The starting design is a 125-residue nanobody modelled against a largely helical face of a DUF982 domain-containing protein from the Brucella/Ochrobactrum group. All structures and binding outcomes here are computed predictions, and none has been measured in an experiment.

Target sequence: MPFFNEASRIYIPAEVDFLRSCFTNAAVLLEESDHNYSGSELASCILMLYEHGLRERSRLTELAARLAHQRYTIRHDLRAMQTNSDIPEGTNNPVVG

Starting design: QVQLVESGGGLVQTGGSLRLSCAASGRTLSRYAFGWFRQAPGKEREFVSSIIWSIDEAFYANSVKGRFTISRDNAKNTVYLQMNSLKAEDTAVYYCAAQSILSDISNPAESFDYWGQGTQVTVSS

Predicted starting complex, target first:
């Protein structure tokens, strides 16, 4: 799991194992539900939530999965808007389809 | 783009309580994390609390844990800061702020792009 290789310089091995476990579990949740995500985004979400104090495996896993999918969706909506550069001002919720 | 307006500041005695409100306007509040910061005279702006709107997950500075509670009301587009057991050290101008969840969600003030005008909280003995 390459996403946490740098974490071994900041966290002890048990913490790295915990973070990798959360990543694996979150990736399974996302893939089984057909929710798109980026692996690097998911790793970032896990680290952010952990650094803010979340230590319960199932809660951290669930919240990280939801946030990572949401970030993925927003980024792809923005790319679609940028590709369609003539989208009018005042469009409330641009549709990416 | 999000616009933020704070209210609820005032004078309160040590040990008292106060509830701050931050009315947020703009599109798609679920794309933001919201925070409360405070600044006392001659000090740097200090992180107090934050909430990621879409997942309803809250974070706190150590100095306020157990005393302050951040929350949000989806129907009113409002973020609240309930402040209990107030101390003199809590005297400050309190600011509501927002950052996109696409940026590195973190506590330092420079990570927040949108700011309210602030509301004064004064705790007296």
């Amino acid at each position: 799991m390459p996403f946490f290789n740098e974490a071994s310089r900041i966290y002890i091995p048990a913490e790295v194992d915990f973070l990798r476990s959360c990543f694996t579990n979150a990736a399974v949740l996302l893939e089984e539900s057909d929710h798109n995500y980026s692996g690097s985004e998911l790793a970032s979400c896990i680290l952010m939530l952990y650094e803010h104090g979340l230590r319960e495996r199932s809660r951290l896993t669930e919240l990280a999965a939801r946030l990572a999918h949401q970030r993925y969706t927003i980024r792809h909506d923005l790319r679609a808007m940028q590709t369609n550069s003539d989208i009018p001002e005042g469009t409330n919720n641009p549709v990416v389809g | 783009q999000v616009q933020l307006v704070e209210s609820g500041g005032g004078l309160v005695q040590t040990g008292g309580s106060l509830r701050l409100s931050c009315a947020a306007s703009g599109r798609t509040l679920s794309r933001y994390a919201f925070g409360w910061f405070r600044q006392a005279p001659g000090k740097e702006r200090e992180f107090v609390s934050s909430i990621i709107w879409s997942i309803d997950e809250a974070f706190y500075a150590n100095s306020v844990k157990g005393r302050f509670t951040i929350s949000r009301d989806n129907a009113k587009n409002t973020v609240y800061l309930q402040m209990n057991s107030l101390k003199a050290e809590d005297t400050a101008v309190y600011y509501c702020a927002a950052q996109s969840i696409l940026s590195d969600i973190s506590n330092p003030a420079e990570s927040f792009d949108y700011w309210g005008q602030g509301t004064q909280v004064t705790v007296s003995s």

Residues are numbered sequentially along each chain, not by an antibody scheme, and every mutation is in the binder.

All three binding loops reach the target. In CDR1, the backbone of Ser30 hydrogen-bonds to target Gln70, and Arg31 rests against target Ile74. In CDR2, Ile52, Ile55 and Phe59 cover a patch that includes target Met48, His52, Leu63 and Leu67, while the binder's Ser54 and Glu57 add polar contacts. In CDR3, Ile101 and Leu102 lie along the target helix from Gln70 to Arg75, and the binder's Ile105 and Asn107 meet target Met48 and His52, respectively.

Each mutant is built from, and compared with, the best design so far, called the reference.

## Mutant 1: Phe59Trp

Problem: Phe59 in CDR2 lies against target Leu49 and His52. Is Phe59Trp predicted to strengthen or weaken binding?

Solution: It is predicted to strengthen it, and this mutant becomes the reference. Trp59 gives up target Leu49 but both touches and hydrogen-bonds to target His52. Unlike phenylalanine, tryptophan has a ring NH, and the added bond may explain the gain.

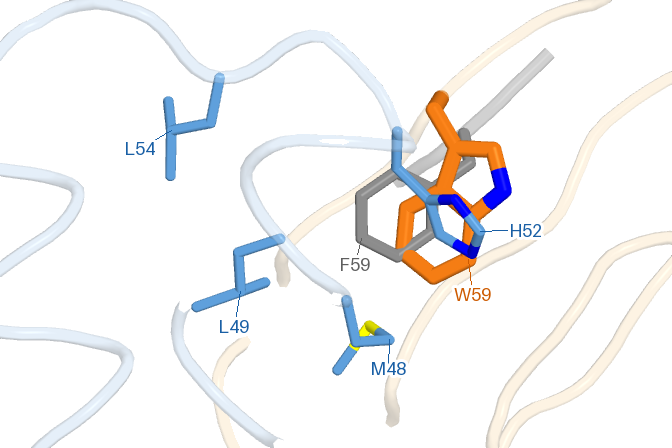
Phe59Trp is shown with the old side chain in gray, the new one in orange, and target Met48, Leu49, His52 and Leu54 in blue. In every panel, a dashed line is a polar contact in that particular model; only those that persist from model to model count as bonds in the text.

## Mutant 2: Arg31Asp and Ile105Leu

Problem: Arg31 in CDR1 touches target Ile74, and Ile105 in CDR3 touches target Met48. Should Arg31Asp with Ile105Leu be considered a gain-of-binding mutant?

Solution: Yes, it gains predicted binding, and both mutations enter the reference. The two contacts survive, and Asp31 adds a hydrogen bond to target Gln70. The binder shifts, and its Leu102 loses a backbone bond to target Arg75. An acid may suit this arginine-rich face better than another arginine, but neither mutation can be credited alone.

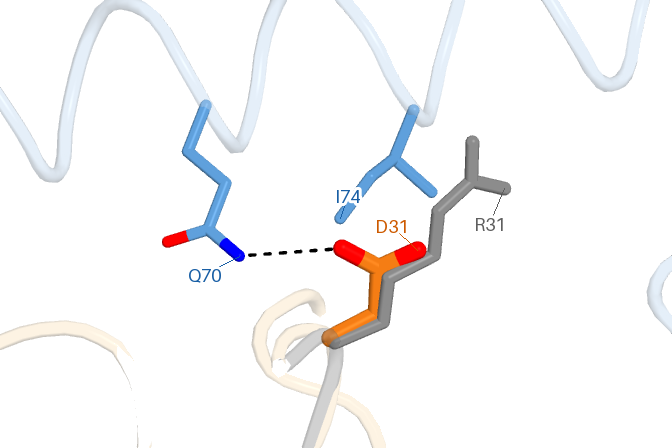
Arg31Asp is shown beside target Gln70 and Ile74, with the old binder laid onto the new pose.

## Mutant 3: Trp59Phe and Leu102Glu

Problem: Trp59 bonds to target His52. Leu102 in CDR3 nestles among target Arg71, Ile74 and Arg75, with a backbone bond to the first. Should Trp59Phe with Leu102Glu be avoided?

Solution: Yes, predicted binding drops sharply, and the reference stands. The binder sits differently, and Glu102 finds no lasting contact, while Phe59 touches target His52 and Leu54 without a hydrogen bond. The nearby arginines might seem to invite glutamate, but their long carbon chains probably offer a greasy seat for leucine. Undoing the earlier tryptophan may also contribute.

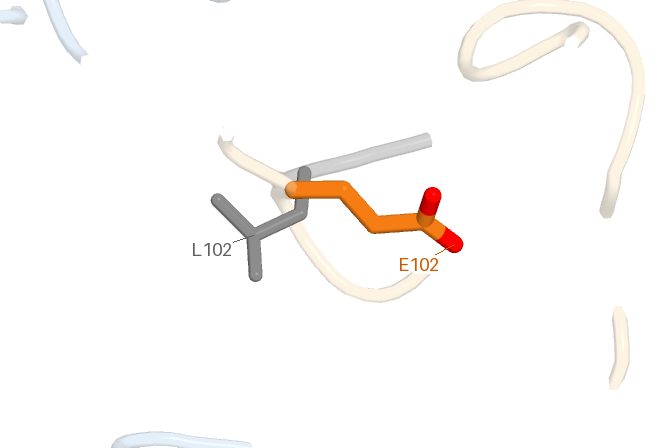
Leu102Glu is shown with the old binder laid onto the new pose and no target residue near enough to draw.

## Mutant 4: Arg27Val and Asp31Leu

Problem: In CDR1, Arg27 has no stable partner on the target, while Asp31 bonds to target Gln70 and touches target Ile74. Good or bad for binding: Arg27Val with Asp31Leu?

Solution: Bad, by prediction, so neither is kept. Val27 also stays out of contact, and Leu31 keeps target Ile74 but loses the hydrogen bond. Removing a polar, negative group from this positive face is a plausible cause, though the two mutations are not separated.

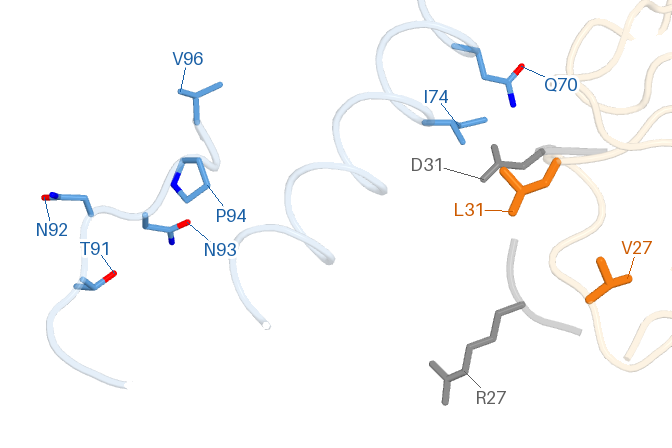
Asp31Leu and Arg27Val are shown with target Gln70, Ile74, Thr91 to Pro94, and Val96.

## Mutant 5: Glu57Gln, Trp59Phe and Pro108Arg

Problem: In CDR2, Glu57 forms a salt bridge with target Arg59 and touches target Leu54, and Trp59 bonds to target His52. Pro108 in CDR3 makes no lasting contact. Would you expect Glu57Gln, Trp59Phe and Pro108Arg together to destabilise the complex?

Solution: No, the complex is predicted to be stabilised, and this becomes the reference. Gln57 hydrogen-bonds to target Arg59 and lies against both target Leu54 and Leu63. Phe59 meets target His52 and Leu54, and Arg108 has no steady partner. The pose moves, taking the binder's Ile101 off target Ile74. Broader packing by CDR2 may outweigh the lost salt bridge, but each mutation's share is unknown.

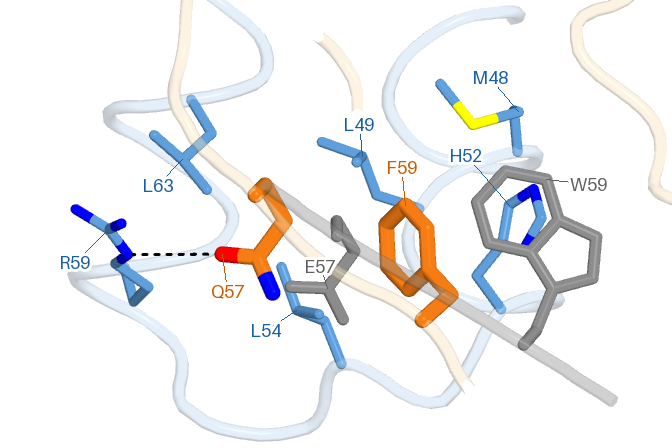
Glu57Gln and Trp59Phe are shown with target Met48, Leu49, His52, Leu54, Arg59 and Leu63.

## Mutant 6: Ser30Ala and Leu102Ser

Problem: Ser30 in CDR1 bonds through its backbone to target Gln70, and Leu102 sits among target Arg71, Ile74 and Arg75. Does Ser30Ala with Leu102Ser show enhanced predicted affinity over the reference?

Solution: No, predicted affinity is greatly diminished, and the pair is dropped. Ala30 keeps the backbone bond, but Ser102 only grazes leucine's three partners. The binder shifts, and its Leu105 loses target Met48 and His52. Serine is probably too small and polar to replace leucine.

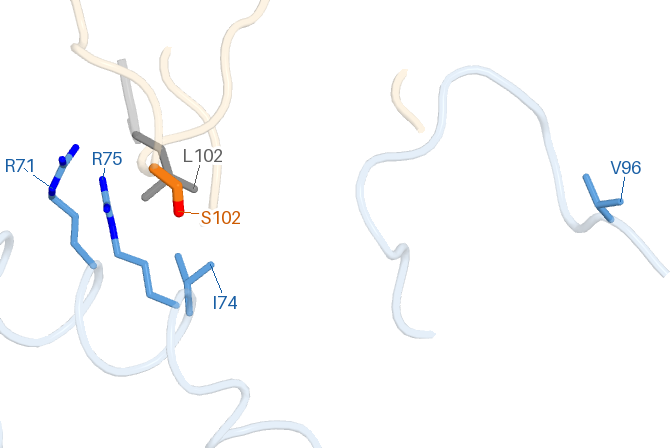
Leu102Ser is shown with target Arg71, Ile74, Arg75 and Val96.

## Mutant 7: Ser100Arg

Problem: Ser100 in CDR3 makes no consistent contact with the target. Is Ser100Arg predicted to strengthen or weaken binding?

Solution: Neither; predicted binding stays about the same, and the reference is unchanged. Arg100 finds no partner either, although the binder's Leu105 picks up target Leu67. The position seems to lie outside the working interface.

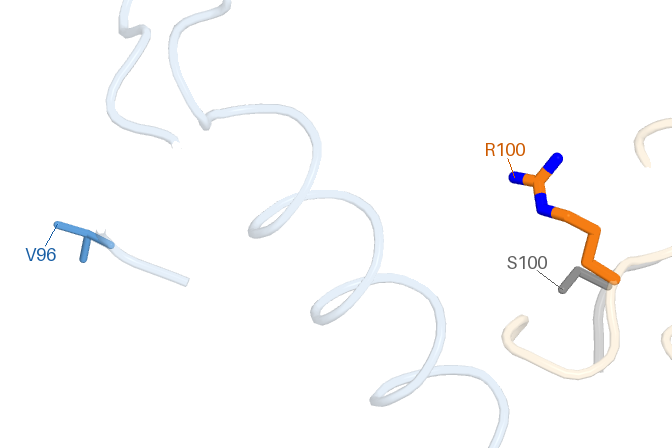
Ser100Arg is shown with target Val96.

## Mutant 8: Ile52Phe, Phe59Met and Ile101Val

Problem: In CDR2, Ile52 touches target Leu67, and Phe59 touches target His52 and Leu54. Ile101 in CDR3 lies on target Leu67 and Gln70, with a backbone bond to target Arg71. Should Ile52Phe, Phe59Met and Ile101Val together count as a gain-of-binding mutant?

Solution: No, predicted binding falls a long way, and none is kept. Phe52 adds target Met48, Met59 retains only target His52, and Val101 keeps isoleucine's contacts. The pose shifts, and the binder's Leu105 loses its backbone bond to target His52. The bulkier Phe52 may displace its neighbours, with the other two mutations possibly adding to the cost.

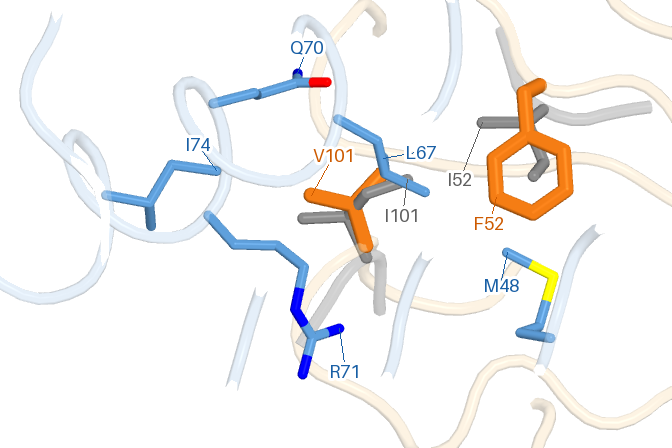
Ile101Val and Ile52Phe are shown with target Met48, Leu67, Gln70, Arg71 and Ile74.

## Mutant 9: Arg27Pro and Leu105Ala

Problem: Arg27 has no regular contact, while Leu105 touches target Met48 and bonds through its backbone to target His52. Should Arg27Pro with Leu105Ala be avoided?

Solution: Yes, predicted binding drops, so the reference stays. Pro27 makes no steady contact, and Ala105 still reaches target Met48 but loses the backbone bond. The binder's Phe59 leaves target Leu54, although its Ile101 gains target Arg71 and Ile74. Alanine may anchor CDR3 less well, but proline could also disturb CDR1.

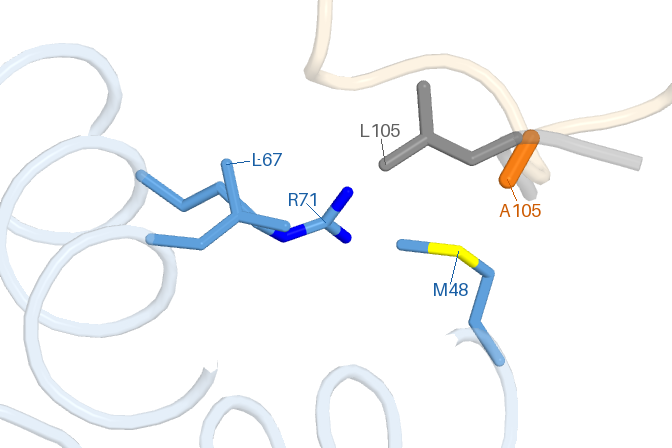
Leu105Ala is shown with target Met48, Leu67 and Arg71.

## Mutant 10: Tyr32Leu, Ser54Arg and Leu102Val

Problem: Tyr32 in CDR1 has no lasting contact. Ser54 in CDR2 bonds to target Gln70 and, through its backbone, to target Arg66. Leu102 sits among target Arg71, Ile74 and Arg75. Good or bad for binding: Tyr32Leu, Ser54Arg and Leu102Val together?

Solution: Very bad in the prediction, and all are discarded. Arg54 leans on target Gln70 but makes neither of serine's bonds. Val102 keeps the same neighbours, with its backbone bond moving from target Arg71 to Arg75, and Leu32 stays out of contact. The lost bonds and the shorter valine could both matter.

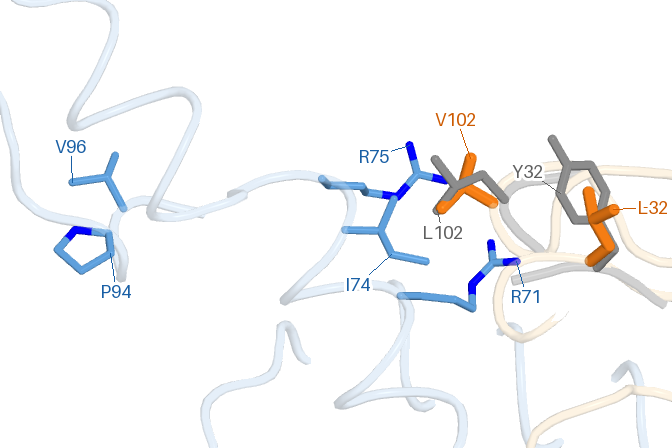
Leu102Val and Tyr32Leu are shown with target Arg71, Ile74, Arg75, Pro94 and Val96.

## Mutant 11: Ile52Phe and Ser103Gln

Problem: The binder's Ile52 touches target Leu67, and Ser103 in CDR3 bonds through its backbone to target Arg71. Would you expect Ile52Phe with Ser103Gln to destabilise the complex?

Solution: Yes, the modelled complex is destabilised, and the reference holds. Phe52 spreads over target Met48, His52 and Leu67, while Gln103 only brushes target Arg71. As in mutant 8, the binder's Leu105 loses its backbone bond to target His52. The recurrence suggests that the ring crowds this spot, though Ile52Phe is not tested alone.

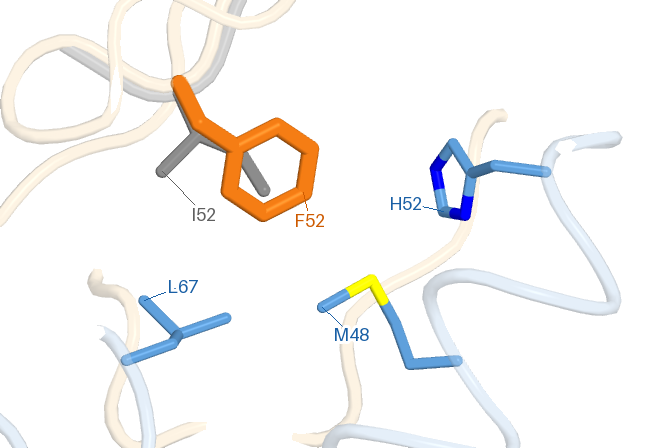
Ile52Phe is shown with target Met48, His52 and Leu67.

## Mutant 12: Ser103Asp

Problem: Ser103 holds target Arg71 by a backbone hydrogen bond. Does Ser103Asp show enhanced predicted affinity over the reference?

Solution: No, predicted affinity is comparable, and serine stays. Asp103 makes the same bond, and the binder's Ile101 gains target Ile74. No salt bridge appears, so the added charge probably has little to do.

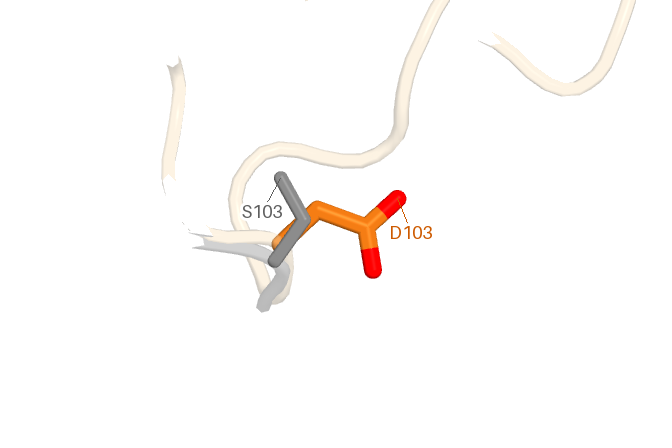
Ser103Asp is shown with no target residue close enough to draw.

## Mutant 13: Phe59Leu and Leu102Phe

Problem: Phe59 lies against target His52 and Leu54, and Leu102 against target Arg71, Ile74 and Arg75. Is Phe59Leu with Leu102Phe predicted to strengthen or weaken binding?

Solution: It is predicted to weaken it greatly, and neither is kept. Leu59 holds only target His52. Phe102 touches target Ile74, Arg75 and Leu78 but leaves target Arg71. Elsewhere in the binder, Gln57 and Ser103 lose their hydrogen bonds, and Ile101 trades target Leu67 for Ile74. Both replacements are hydrophobic, so shape is the likely problem, at one position or both.

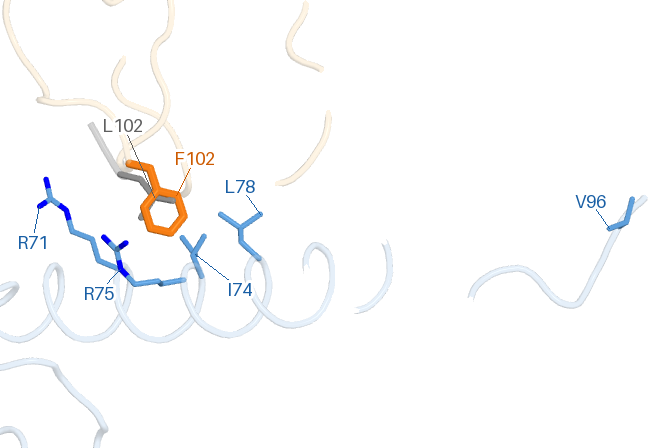
Leu102Phe is shown with target Arg71, Ile74, Arg75, Leu78 and Val96.

## Mutant 14: Asn107Tyr

Problem: Asn107 in CDR3 hydrogen-bonds to target His52. Should Asn107Tyr be considered a gain-of-binding mutant?

Solution: No, the predicted effect is neutral, and asparagine stays. Tyr107 rests against target His52 instead of bonding to it, and one interaction may roughly pay for the other.

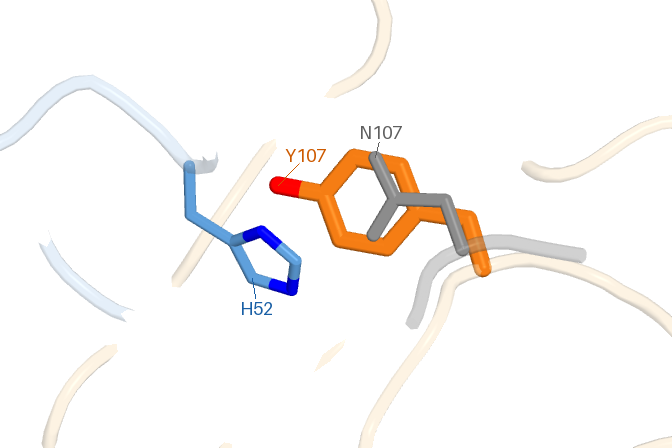
Asn107Tyr is shown with target His52.

## Mutant 15: Arg27Gly

Problem: Arg27 in CDR1 has no stable hold on the target. Should Arg27Gly be avoided?

Solution: Not necessarily; it is predicted to be neutral, and the reference stays. Gly27 makes no steady contact either, suggesting that the arginine is dispensable. The binder's Asp31 loses its bond to target Gln70 at no evident cost, so that bond alone probably does not explain mutant 4.

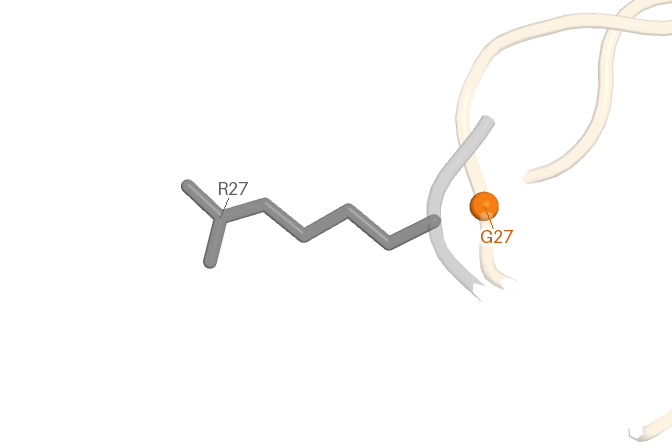
Arg27Gly is shown with the old binder laid onto the new pose and no target residue within drawing range.

## Mutant 16: Ser103Ile

Problem: Ser103 meets target Arg71 through its backbone. Good or bad for binding: Ser103Ile?

Solution: Neither good nor bad, by prediction, so it is not adopted. Ile103 keeps the bond, as aspartate does, which suggests that the backbone matters more here than the side chain. The binder's Ile101, Leu102 and Asp104 gain contacts with target Ile74, Arg75 and Met48, respectively, and it is unclear why these bring no benefit.

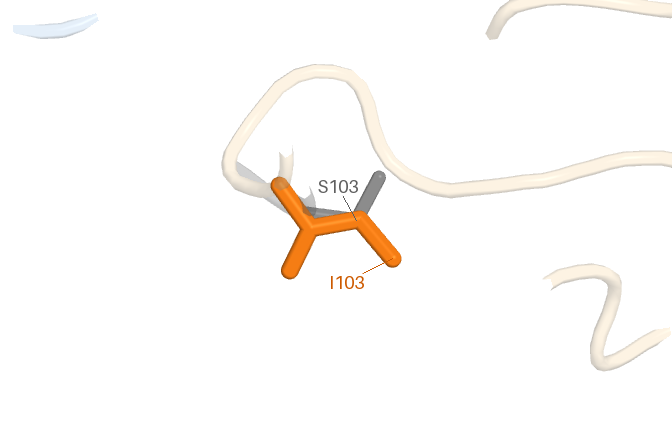
Ser103Ile is shown with no target residue near enough to draw.

## The resulting design

The best design overall is mutant 5, predicted to bind far better than the start and modelled with a confident interface. It carries Arg31Asp, Glu57Gln, Ile105Leu and Pro108Arg, with position 59 back at phenylalanine.

Final design: QVQLVESGGGLVQTGGSLRLSCAASGRTLSDYAFGWFRQAPGKEREFVSSIIWSIDQAFYANSVKGRFTISRDNAKNTVYLQMNSLKAEDTAVYYCAAQSILSDLSNRAESFDYWGQGTQVTVSS

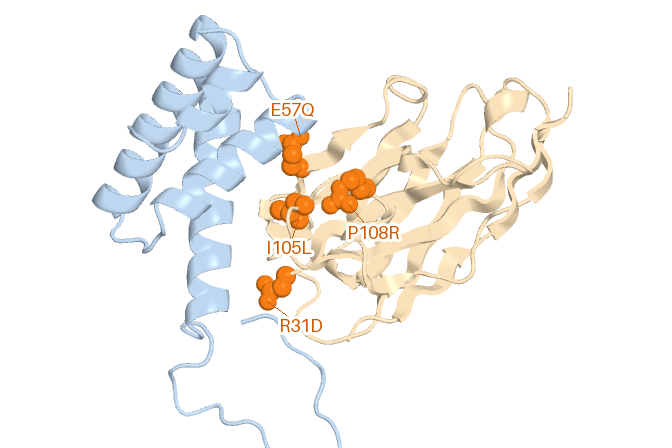
The whole final complex is shown with the target in pale blue, the binder in pale orange, and side chains that differ from the start as orange spheres.

## What this target wants

The predictions most consistently favor leucine at binder position 102, seated among target Arg71, Ile74 and Arg75. Mutants with glutamate, serine, valine or phenylalanine there all fare far worse, although each carries other mutations. Around it, they favor a CDR3 whose backbone at 101 to 103 bonds to target Arg71, with Leu105 reaching target Met48 and His52.

In CDR2, the favored design has isoleucines at 52 and 55 against target Leu67 and Leu63, a small hydrogen-bonding serine at 54, glutamine at 57 and an aromatic ring at 59. In CDR1, it has aspartate at 31, which in the final model meets target Gln70 and Ile74 and forms a salt bridge with target Arg79.

Binder positions 27, 100, 103 and 107 tolerate the single mutations tried, without gain. On the evidence of combined mutations, the predictions argue against replacing Leu102, enlarging binder positions 52 or 54, making 31 hydrophobic, removing the ring at 59 or trimming 105 to alanine.